Designing a minibinder for the glycine cleavage system H protein

The target is the bacterial glycine cleavage system H protein: MEFPEDLYYSKEHTWVRLAAGKAVIGVTDHAQKELGAIVFADLPEDGADIEKNEILGSLESSKTVAEVVAPISGQVLKSNRDLEEDPSLINDDPYGNGWLVAMEIDDPDELEGLLNSVEYENFLEKKDARKEVKG

The starting design is: MTKAELLRLILLVYYYMARRFKRKGNTRKYERARRKFIKFYLRNRESSPEVREELKKLAEGNPDIKEFVEELIEEHKEEQ

This is the structural model for those sequences.
Amino acid sequence: MEFPEDLYYSKEHTWVRLAAGKAVIGVTDHAQKELGAIVFADLPEDGADIEKNEILGSLESSKTVAEVVAPISGQVLKSNRDLEEDPSLINDDPYGNGWLVAMEIDDPDELEGLLNSVEYENFLEKKDARKEVKG
Amino acid sequence: MTKAELLRLILLVYYYMARRFKRKGNTRKYERARRKFIKFYLRNRESSPEVREELKKLAEGNPDIKEFVEELIEEHKEEQ
């Protein structure tokens, strides 16, 4: 399972790439593995205002439909149009061509609440340990 | 990326927000971004040697950011 060191992560299994006051957002390798093969992505319109913890979009797999929770607040610059024709990019390249939304950041303080790669990996390990104990 | 690097990036975002709102003529949001920048900067600049080093990088190679920081520090002192 991949945890690129140049990204920040949410507990809702999104990643954030930062550049010059902008953010690119996608779902983690963990999230896409849990969802299975993605067949449809419902993403916001350019210019939409999104608040942290709101639903920014949804992903439909053969198993389920998952809501994508916004890790930060901002205005959508662009949704990834390539996902209209090939949503499997989310499975095949979640940290690259499988990106979902590019945004301008409205509240940079919210970045403090994100996890680095080590913290996210530890978060996943602690979740798995709790499941094993209860199981 | 370290916690210190994240703090520097947060300040850069506030700087770019201030520039954007100034260009748009949105004075209220411009002043809010400037106030948030200086409060966040002062809160964190003394937290560790690593943070101090990362905050020095804000002005390195960018005189506009250096001037922005110096002006806000001076304005903040006058408001005390």
């Amino acid at each position: 399972m991949e945890f690129p060191e140049d990204l920040y992560y949410s507990k809702e299994h999104t990643w954030v790439r930062l550049a010059a006051g902008k953010a690119v957002i996608g779902v983690t390798d963990h999230a896409q593995k849990e969802l299975g093969a993605i067949v449809f992505a419902d993403l916001p319109e350019d210019g939409a205002d999104i608040e942290k913890n709101e639903i920014l979009g949804s992903l439909e797999s053969s198993k389920t439909v998952a809501e994508v929770v916004a890790p930060i607040s901002g205005q959508v610059l662009k949704s990834n149009r390539d996902l209209e024709e090939d949503p499997s990019l989310i499975n095949d390249d979640p940290y690259g061509n499988g990106w979902l939304v590019a945004m301008e950041i409205d509240d940079p303080d919210e970045l403090e609440g994100l996890l680095n790669s080590v913290e996210y990996e530890n978060f996943l390990e602690k979740k798995d340990a709790r499941k094993e104990v209860k199981g | 990326m370290t916690k210190a690097e994240l703090l520097r990036l947060i300040l850069l975002v506030y700087y770019y927000m201030a520039r954007r709102f100034k260009r748009k003529g949105n004075t209220r949001k411009y002043e809010r971004a400037r106030r948030k920048f200086i409060k966040f900067y002062l809160r964190n600049r003394e937290s560790s040697p690593e943070v101090r080093e990362e905050l020095k990088k804000l002005a390195e190679g960018n005189p506009d950011i250096k001037e922005f920081v110096e002006e806000l520090i001076e304005e903040h002192k006058e408001e005390q």

All structures and effects on binding described here are computer predictions, not measurements.

1. The starting design is our first template. Its Leu7 grazes target Glu112, Tyr14 rests on target Pro108 and hydrogen-bonds to Asp109, and Arg20 forms a salt bridge with target Glu104. Do Leu7 to His, Tyr14 to Arg and Arg20 to Phe give the target a stronger predicted partner? No, an equivalent one, so the template stays. The binder shifts: His7 has no lasting contact, Arg14 pairs with target Asp107 and Asp109, and Phe20 meets target Lys22. Gains and losses may cancel.

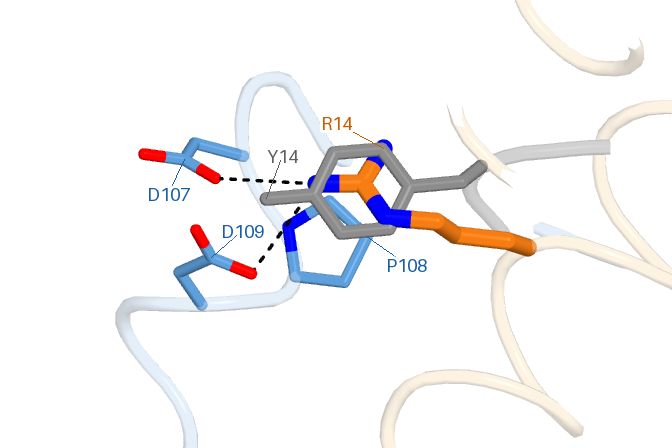
Tyr14 to Arg beside target Asp107, Pro108 and Asp109, with the old side chain gray, the new one orange and target residues blue. Here and below, any dashes link polar atoms that lie close in one sampled model; the text goes by what most predictions agree on, which may be fewer bonds.

2. On the binder's first helix, Ile10 lies against target Pro108, Leu111 and Glu112, and Val13 against target Gly21, Ile105 and Pro108. Would Ile10 to Arg with Val13 to Ile beat the template? Probably not; it is predicted to fall far short. No reliable binding arrangement emerges. A long, charged side chain may suit this largely nonpolar patch poorly, though extra bulk at position 13 could also matter.

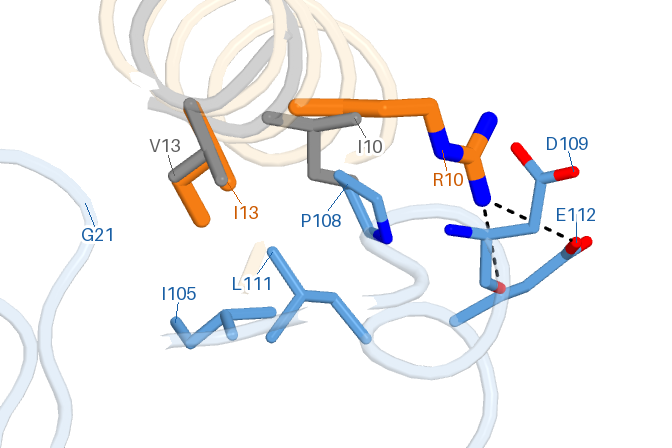
Ile10 to Arg and Val13 to Ile near target Gly21, Ile105, Pro108 and Leu111.

3. Binder Met17 touches target Pro108, and Arg20 pairs with target Glu104. What is the verdict on Met17 to Ile with Arg20 to Tyr: help, hindrance or neither? A predicted hindrance. The binder's placement becomes uncertain. Isoleucine is branched where methionine is flexible, and tyrosine is uncharged, but this trial cannot separate their effects.

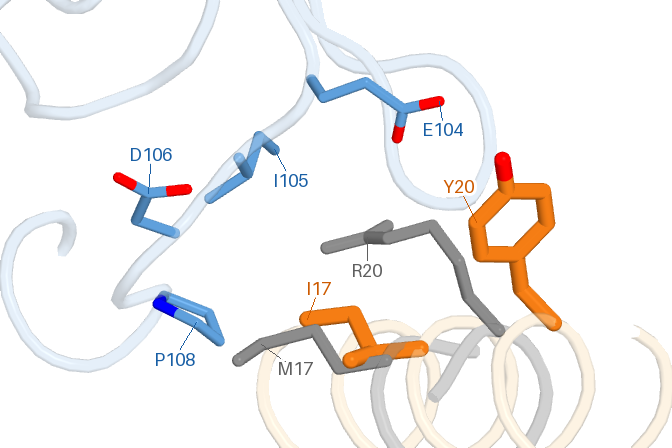
Met17 to Ile and Arg20 to Tyr near target Glu104 and Pro108.

4. Binder Met1 touches target Tyr8 and makes a backbone hydrogen bond with target Glu5. Binder Leu9 brushes target Leu18, and Met17 meets target Pro108. Do Met1 to Phe, Leu9 to Ile and Met17 to His make a better binder? No, a worse one by prediction. The complex is too uncertain to read contacts from. Less pliable side chains may fit poorly, but no single substitution can be blamed.

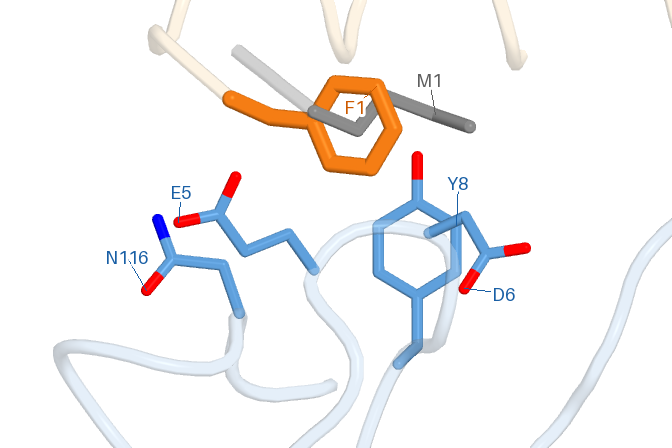
Met1 to Phe near target Glu5, Asp6, Tyr8 and Asn116.

5. Binder Leu6 sits against target Tyr8 and Leu111, while Arg20 holds target Glu104. Which way does predicted binding move with Leu6 to Ile and Arg20 to Gln? Nowhere; it stays about flat, and the template stands. Ile6 meets target Glu112 instead, and Gln20 only skims Glu104 and its surroundings. Binder Leu9 settles against target Leu18 and Leu111, perhaps offsetting the lost salt bridge.

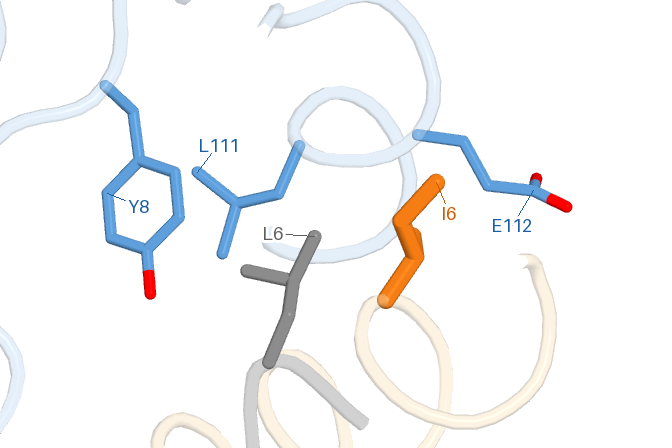
Leu6 to Ile near target Tyr8, Leu111 and Glu112.

6. Asn44, on the binder's second helix, makes no lasting contact with the target. Does Asn44 to Lys give the target a stronger partner? Yes, a stronger predicted partner, which becomes the template. Lys44 forms a salt bridge with target Glu112, and binder Lys3 now engages target Glu119 and the Leu114 backbone. Lysine probably supplies the reach and positive charge that asparagine lacks for this acidic surface.

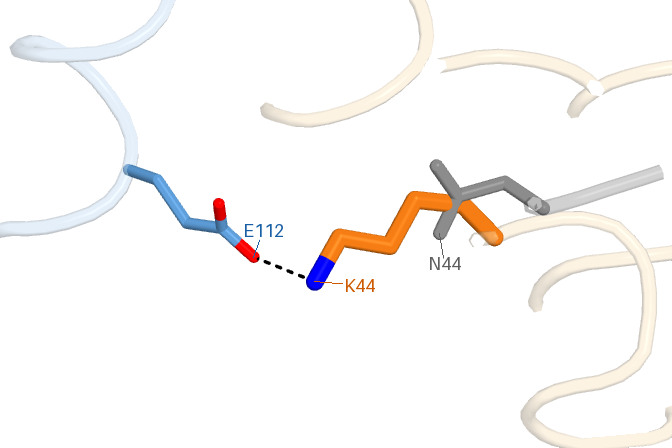
Asn44 to Lys beside target Glu112.

7. Binder Glu5 lightly touches target Tyr8, Arg20 pairs with target Glu104, and Phe40 grazes target Asp109 and Glu112. Would a variant with Glu5 to Met, Arg20 to His and Phe40 to Pro outdo the template? Probably not; predicted binding is far poorer. It finds no dependable placement. Proline may disrupt the second helix, and histidine is shorter than arginine and mostly neutral, so there are several suspects.

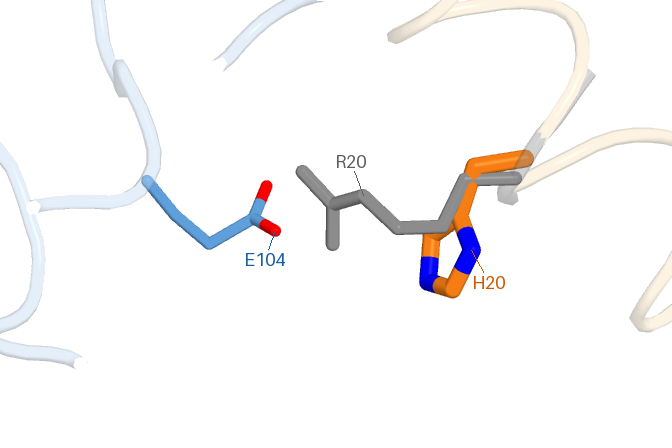
Arg20 to His near target Glu104, with the variant laid onto the earlier design's pose.

8. Binder Arg20 still forms its salt bridge with target Glu104. How should we judge Arg20 to Tyr on its own? A large hindrance, the prediction says. No convincing complex forms, and here a single substitution is responsible. Losing the charge may contribute but is unlikely to be the whole explanation, since variants carrying Phe or Gln here, alongside other substitutions, held level.

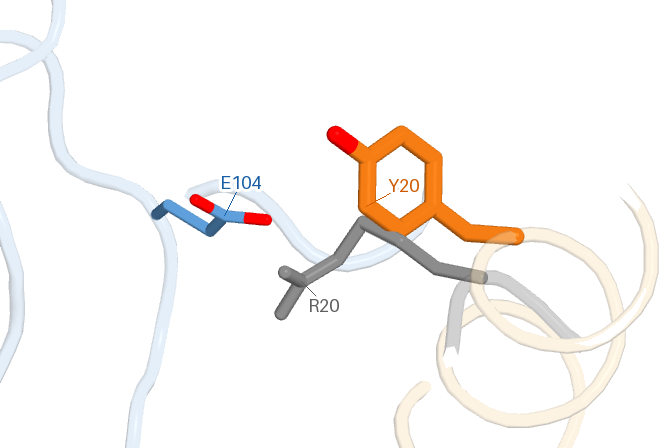
Arg20 to Tyr beside target Glu104.

9. Binder Leu9 now lies against target Tyr8 and Leu18, and Ile10 against target Pro108, Leu111 and Glu112. Do Leu9 to Lys and Ile10 to Ala improve the binder? No, it is predicted to be far worse. Its position on the target is unresolved. Lysine brings charge to a nonpolar contact, while alanine probably leaves a gap. Both variants that replace Ile10 fare badly, though neither isolates it.

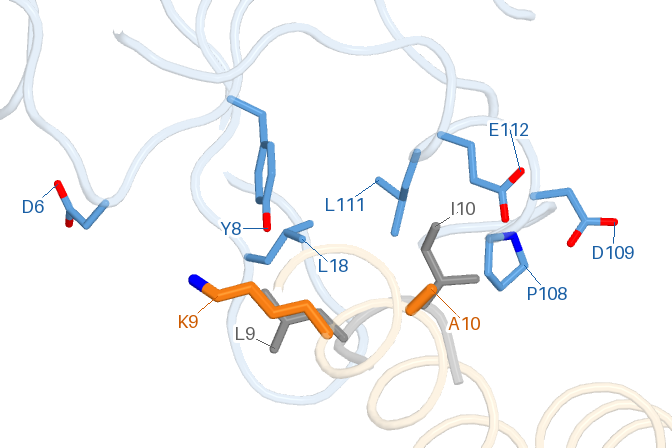
Leu9 to Lys and Ile10 to Ala near target Tyr8, Leu18, Pro108 and Leu111.

10. Binder Thr2 brushes target Tyr8 and Asn116, and Lys36 now makes only slight contact with target Asp109. In which direction do Thr2 to Ser and Lys36 to Arg move predicted binding? Upward, and both join the template. Ser2 merely grazes Tyr8, while Arg36 forms salt bridges with target Asp107 and Asp109. Arginine's broad charged tip can span neighboring carboxylates, making it the likelier contributor, although the substitutions come together.

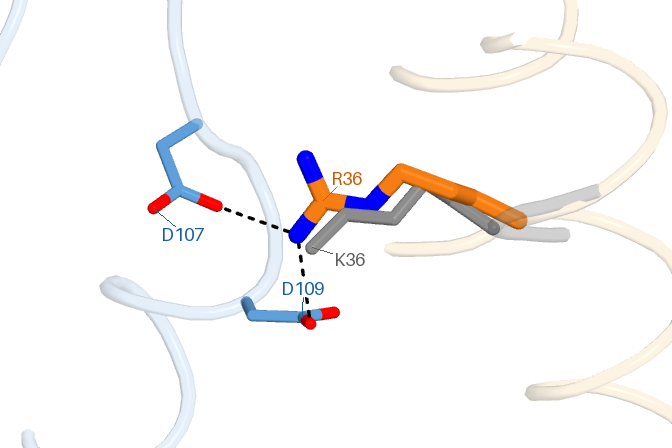
Lys36 to Arg beside target Asp107 and Asp109.

11. Binder Met1 touches target Asp6 and Tyr8, and its backbone hydrogen-bonds to target Asn116. Binder Leu9 rests on target Tyr8 and Leu18, while Arg23 has no persistent contact. Do Met1 to Pro, Leu9 to Ala and Arg23 to Glu offer the target a stronger partner? Yes, by prediction, and all are carried forward. Pro1 keeps the Tyr8 and Asn116 contacts, Ala9 retains only a light touch, and Glu23 stays clear. The contacts do not explain the gain; proline might steady the chain's start.

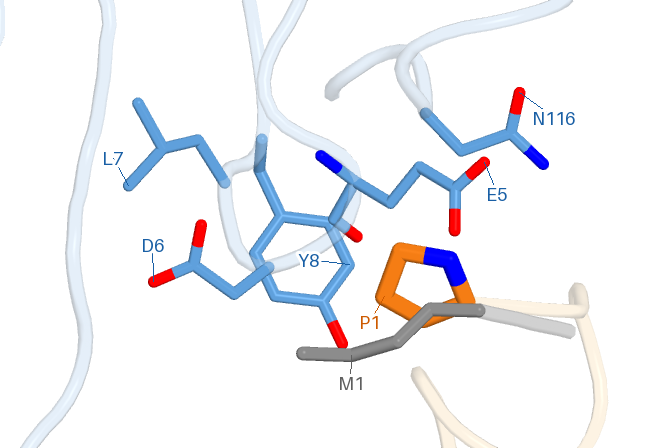
Met1 to Pro near target Asp6, Tyr8 and Asn116.

12. In this template, binder Lys3 only skims target Glu112, and Leu55, on the third helix, stays off the target. If built, would the variant with Lys3 to Arg and Leu55 to Phe bind better? Most likely, yes, the prediction says, and it becomes the template. Arg3 pairs with target Glu119 and hydrogen-bonds to the backbone of target Glu112 and Leu114. Arginine's many hydrogen-bond donors plausibly suit this spot. Phe55 makes no lasting contact, though it could help indirectly.

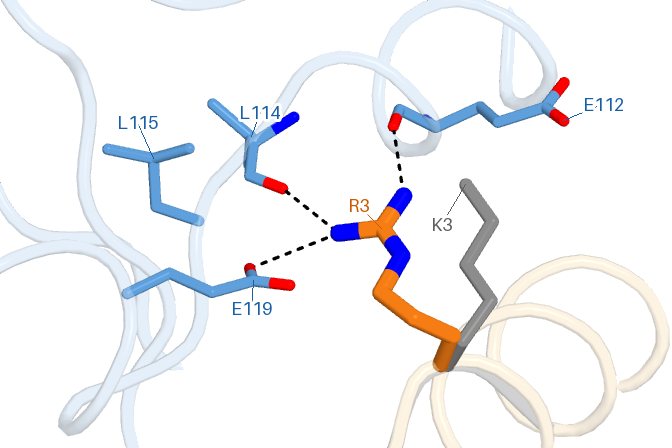
Lys3 to Arg near target Glu112, Leu114 and Glu119.

13. Binder Pro1 contacts target Tyr8 and Asn116, Met17 lies against target Asp106 and Pro108, and Arg36 bridges target Asp107 and Asp109. Are Pro1 to Gly, Met17 to Phe and Arg36 to Gln a help, a hindrance or neither? A predicted hindrance. Gly1 makes backbone hydrogen bonds but loses Tyr8, Phe17 keeps only Pro108, and Gln36 disengages. The lost salt bridges are a plausible cause, alongside thinner packing.

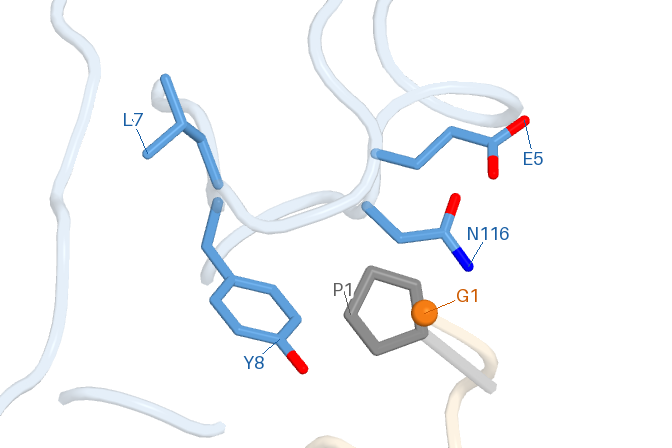
Pro1 to Gly near target Glu5, Tyr8 and Asn116.

14. Binder Arg20 lies along target Glu104 and pairs with its charge, whereas Tyr15 and Arg52 have no regular target contact. Do Tyr15 to Phe, Arg20 to Ser and Arg52 to Ala make a better binder? No, a worse one as modelled. None of the new residues holds the target, and binder Arg3 loses its bond to the target's Leu114 backbone, although binder Arg43 gains a salt bridge with target Asp109. Serine is probably too short to replace arginine, but the other substitutions may share the cost.

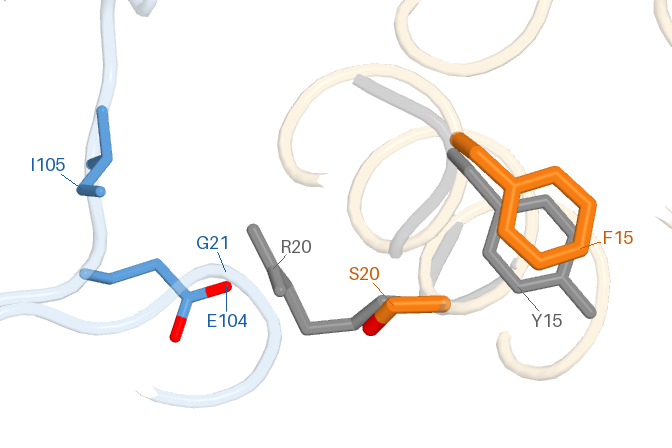
Arg20 to Ser and Tyr15 to Phe, with target Gly21, Glu104 and Ile105.

15. Neither Arg52 on the binder's third helix nor Phe68 on its fourth maintains contact with the target. Where does predicted binding go with Arg52 to Ala and Phe68 to Ala? Downward. The alanines also stay clear, yet binder Arg3 loses target Leu114 and Glu119, and Phe40 leaves target Asp109. Removing large side chains may loosen the bundle that positions the contact residues.

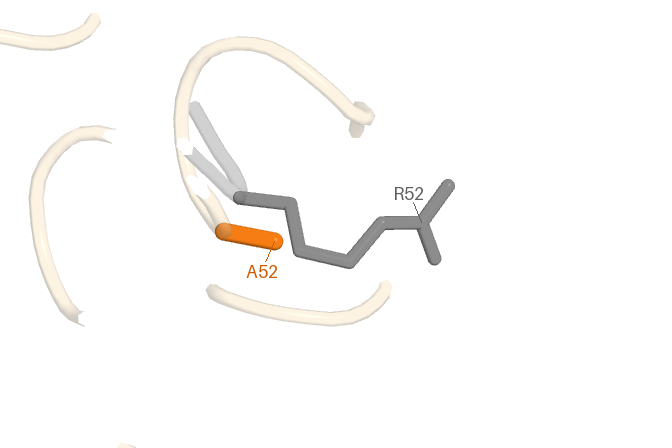
Arg52 to Ala, with no target residue close enough to draw.

16. Binder Leu12 and Ala59 likewise have no stable target contacts. Do Leu12 to Glu and Ala59 to Gln yield a stronger partner? No, an equivalent one by prediction, so the template is kept. Neither new residue engages the target. The same Arg3 and Phe40 contacts disappear as in the previous trial, so those losses alone do not explain the outcomes.

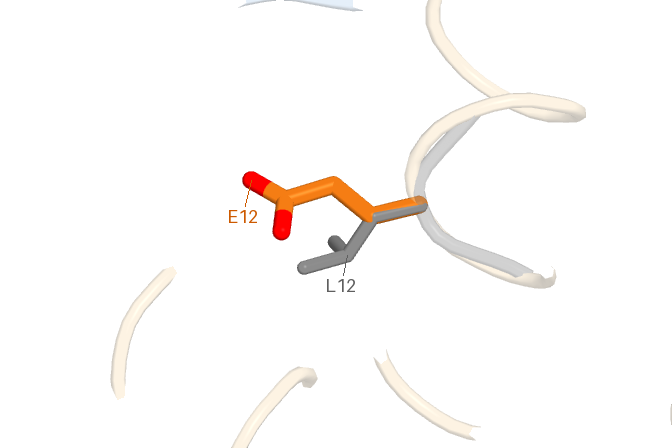
Leu12 to Glu, with no target residue close enough to draw.

17. Arg45 on the binder's second helix and Ile65 on its fourth make no sustained contact with the target. Would Arg45 to Ser with Ile65 to Gly beat the template? Probably not; it is expected to fall far short. Both positions stay off the target, and the modest gains and losses elsewhere do not account for the drop. Glycine favors helices poorly and removes nonpolar bulk, so the binder's fold may suffer.

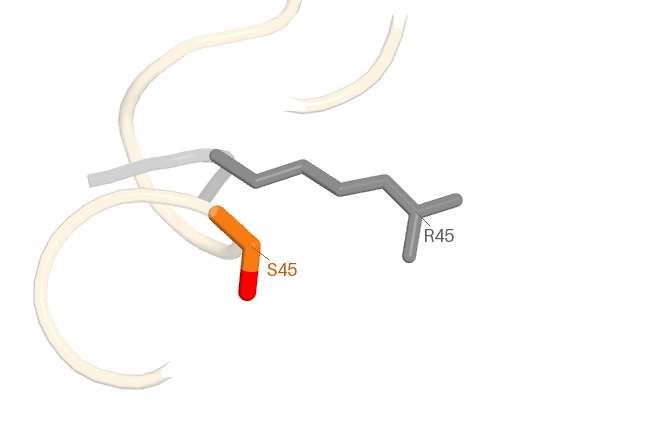
Arg45 to Ser, with no target residue close enough to draw.

The best design overall comes from trial 12 and is predicted to bind far better than the start. It carries Met1 to Pro, Thr2 to Ser, Lys3 to Arg, Leu9 to Ala, Arg23 to Glu, Lys36 to Arg, Asn44 to Lys and Leu55 to Phe.

Its sequence is: PSRAELLRAILLVYYYMARRFKEKGNTRKYERARRRFIKFYLRKRESSPEVREEFKKLAEGNPDIKEFVEELIEEHKEEQ

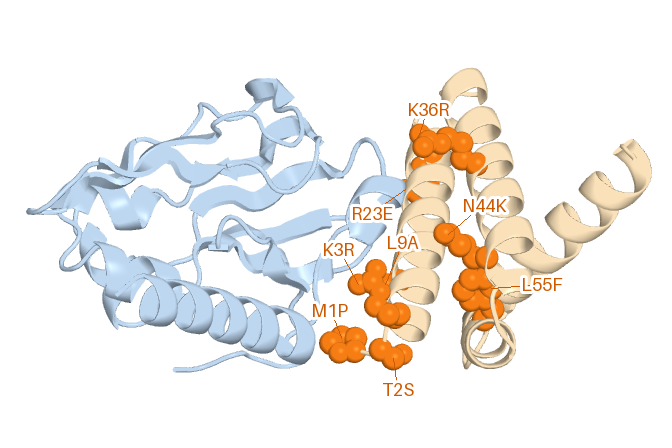
The whole final complex, with the target pale blue, the binder pale orange and side chains that differ from the start as orange spheres.

What does this target want from a binder? The predictions favor a largely nonpolar helical face, with binder Leu6, Ile10, Val13 and Met17 covering target Tyr8, Ile105, Pro108 and Leu111. At its margins, binder Pro1 meets target Tyr8, Tyr16 rests on target Ala20 and Gly21, and Tyr14 hydrogen-bonds to target Asp109. Position 9 can be small.

Around that face, they favor long, positive side chains that reach the target's acidic residues: binder Arg3 for Glu119, Arg20 for Glu104, Arg36 for Asp107 and Asp109, and Lys44 for Glu112. Of the gains, only Lys44 is shown in isolation.

They disfavor tyrosine at binder position 20. Less certainly, since these come in combinations, they disfavor a charged or tiny residue at 10, replacing Met17, proline or glycine within the helices, and stripping large side chains from the supporting bundle, even where it does not touch the target.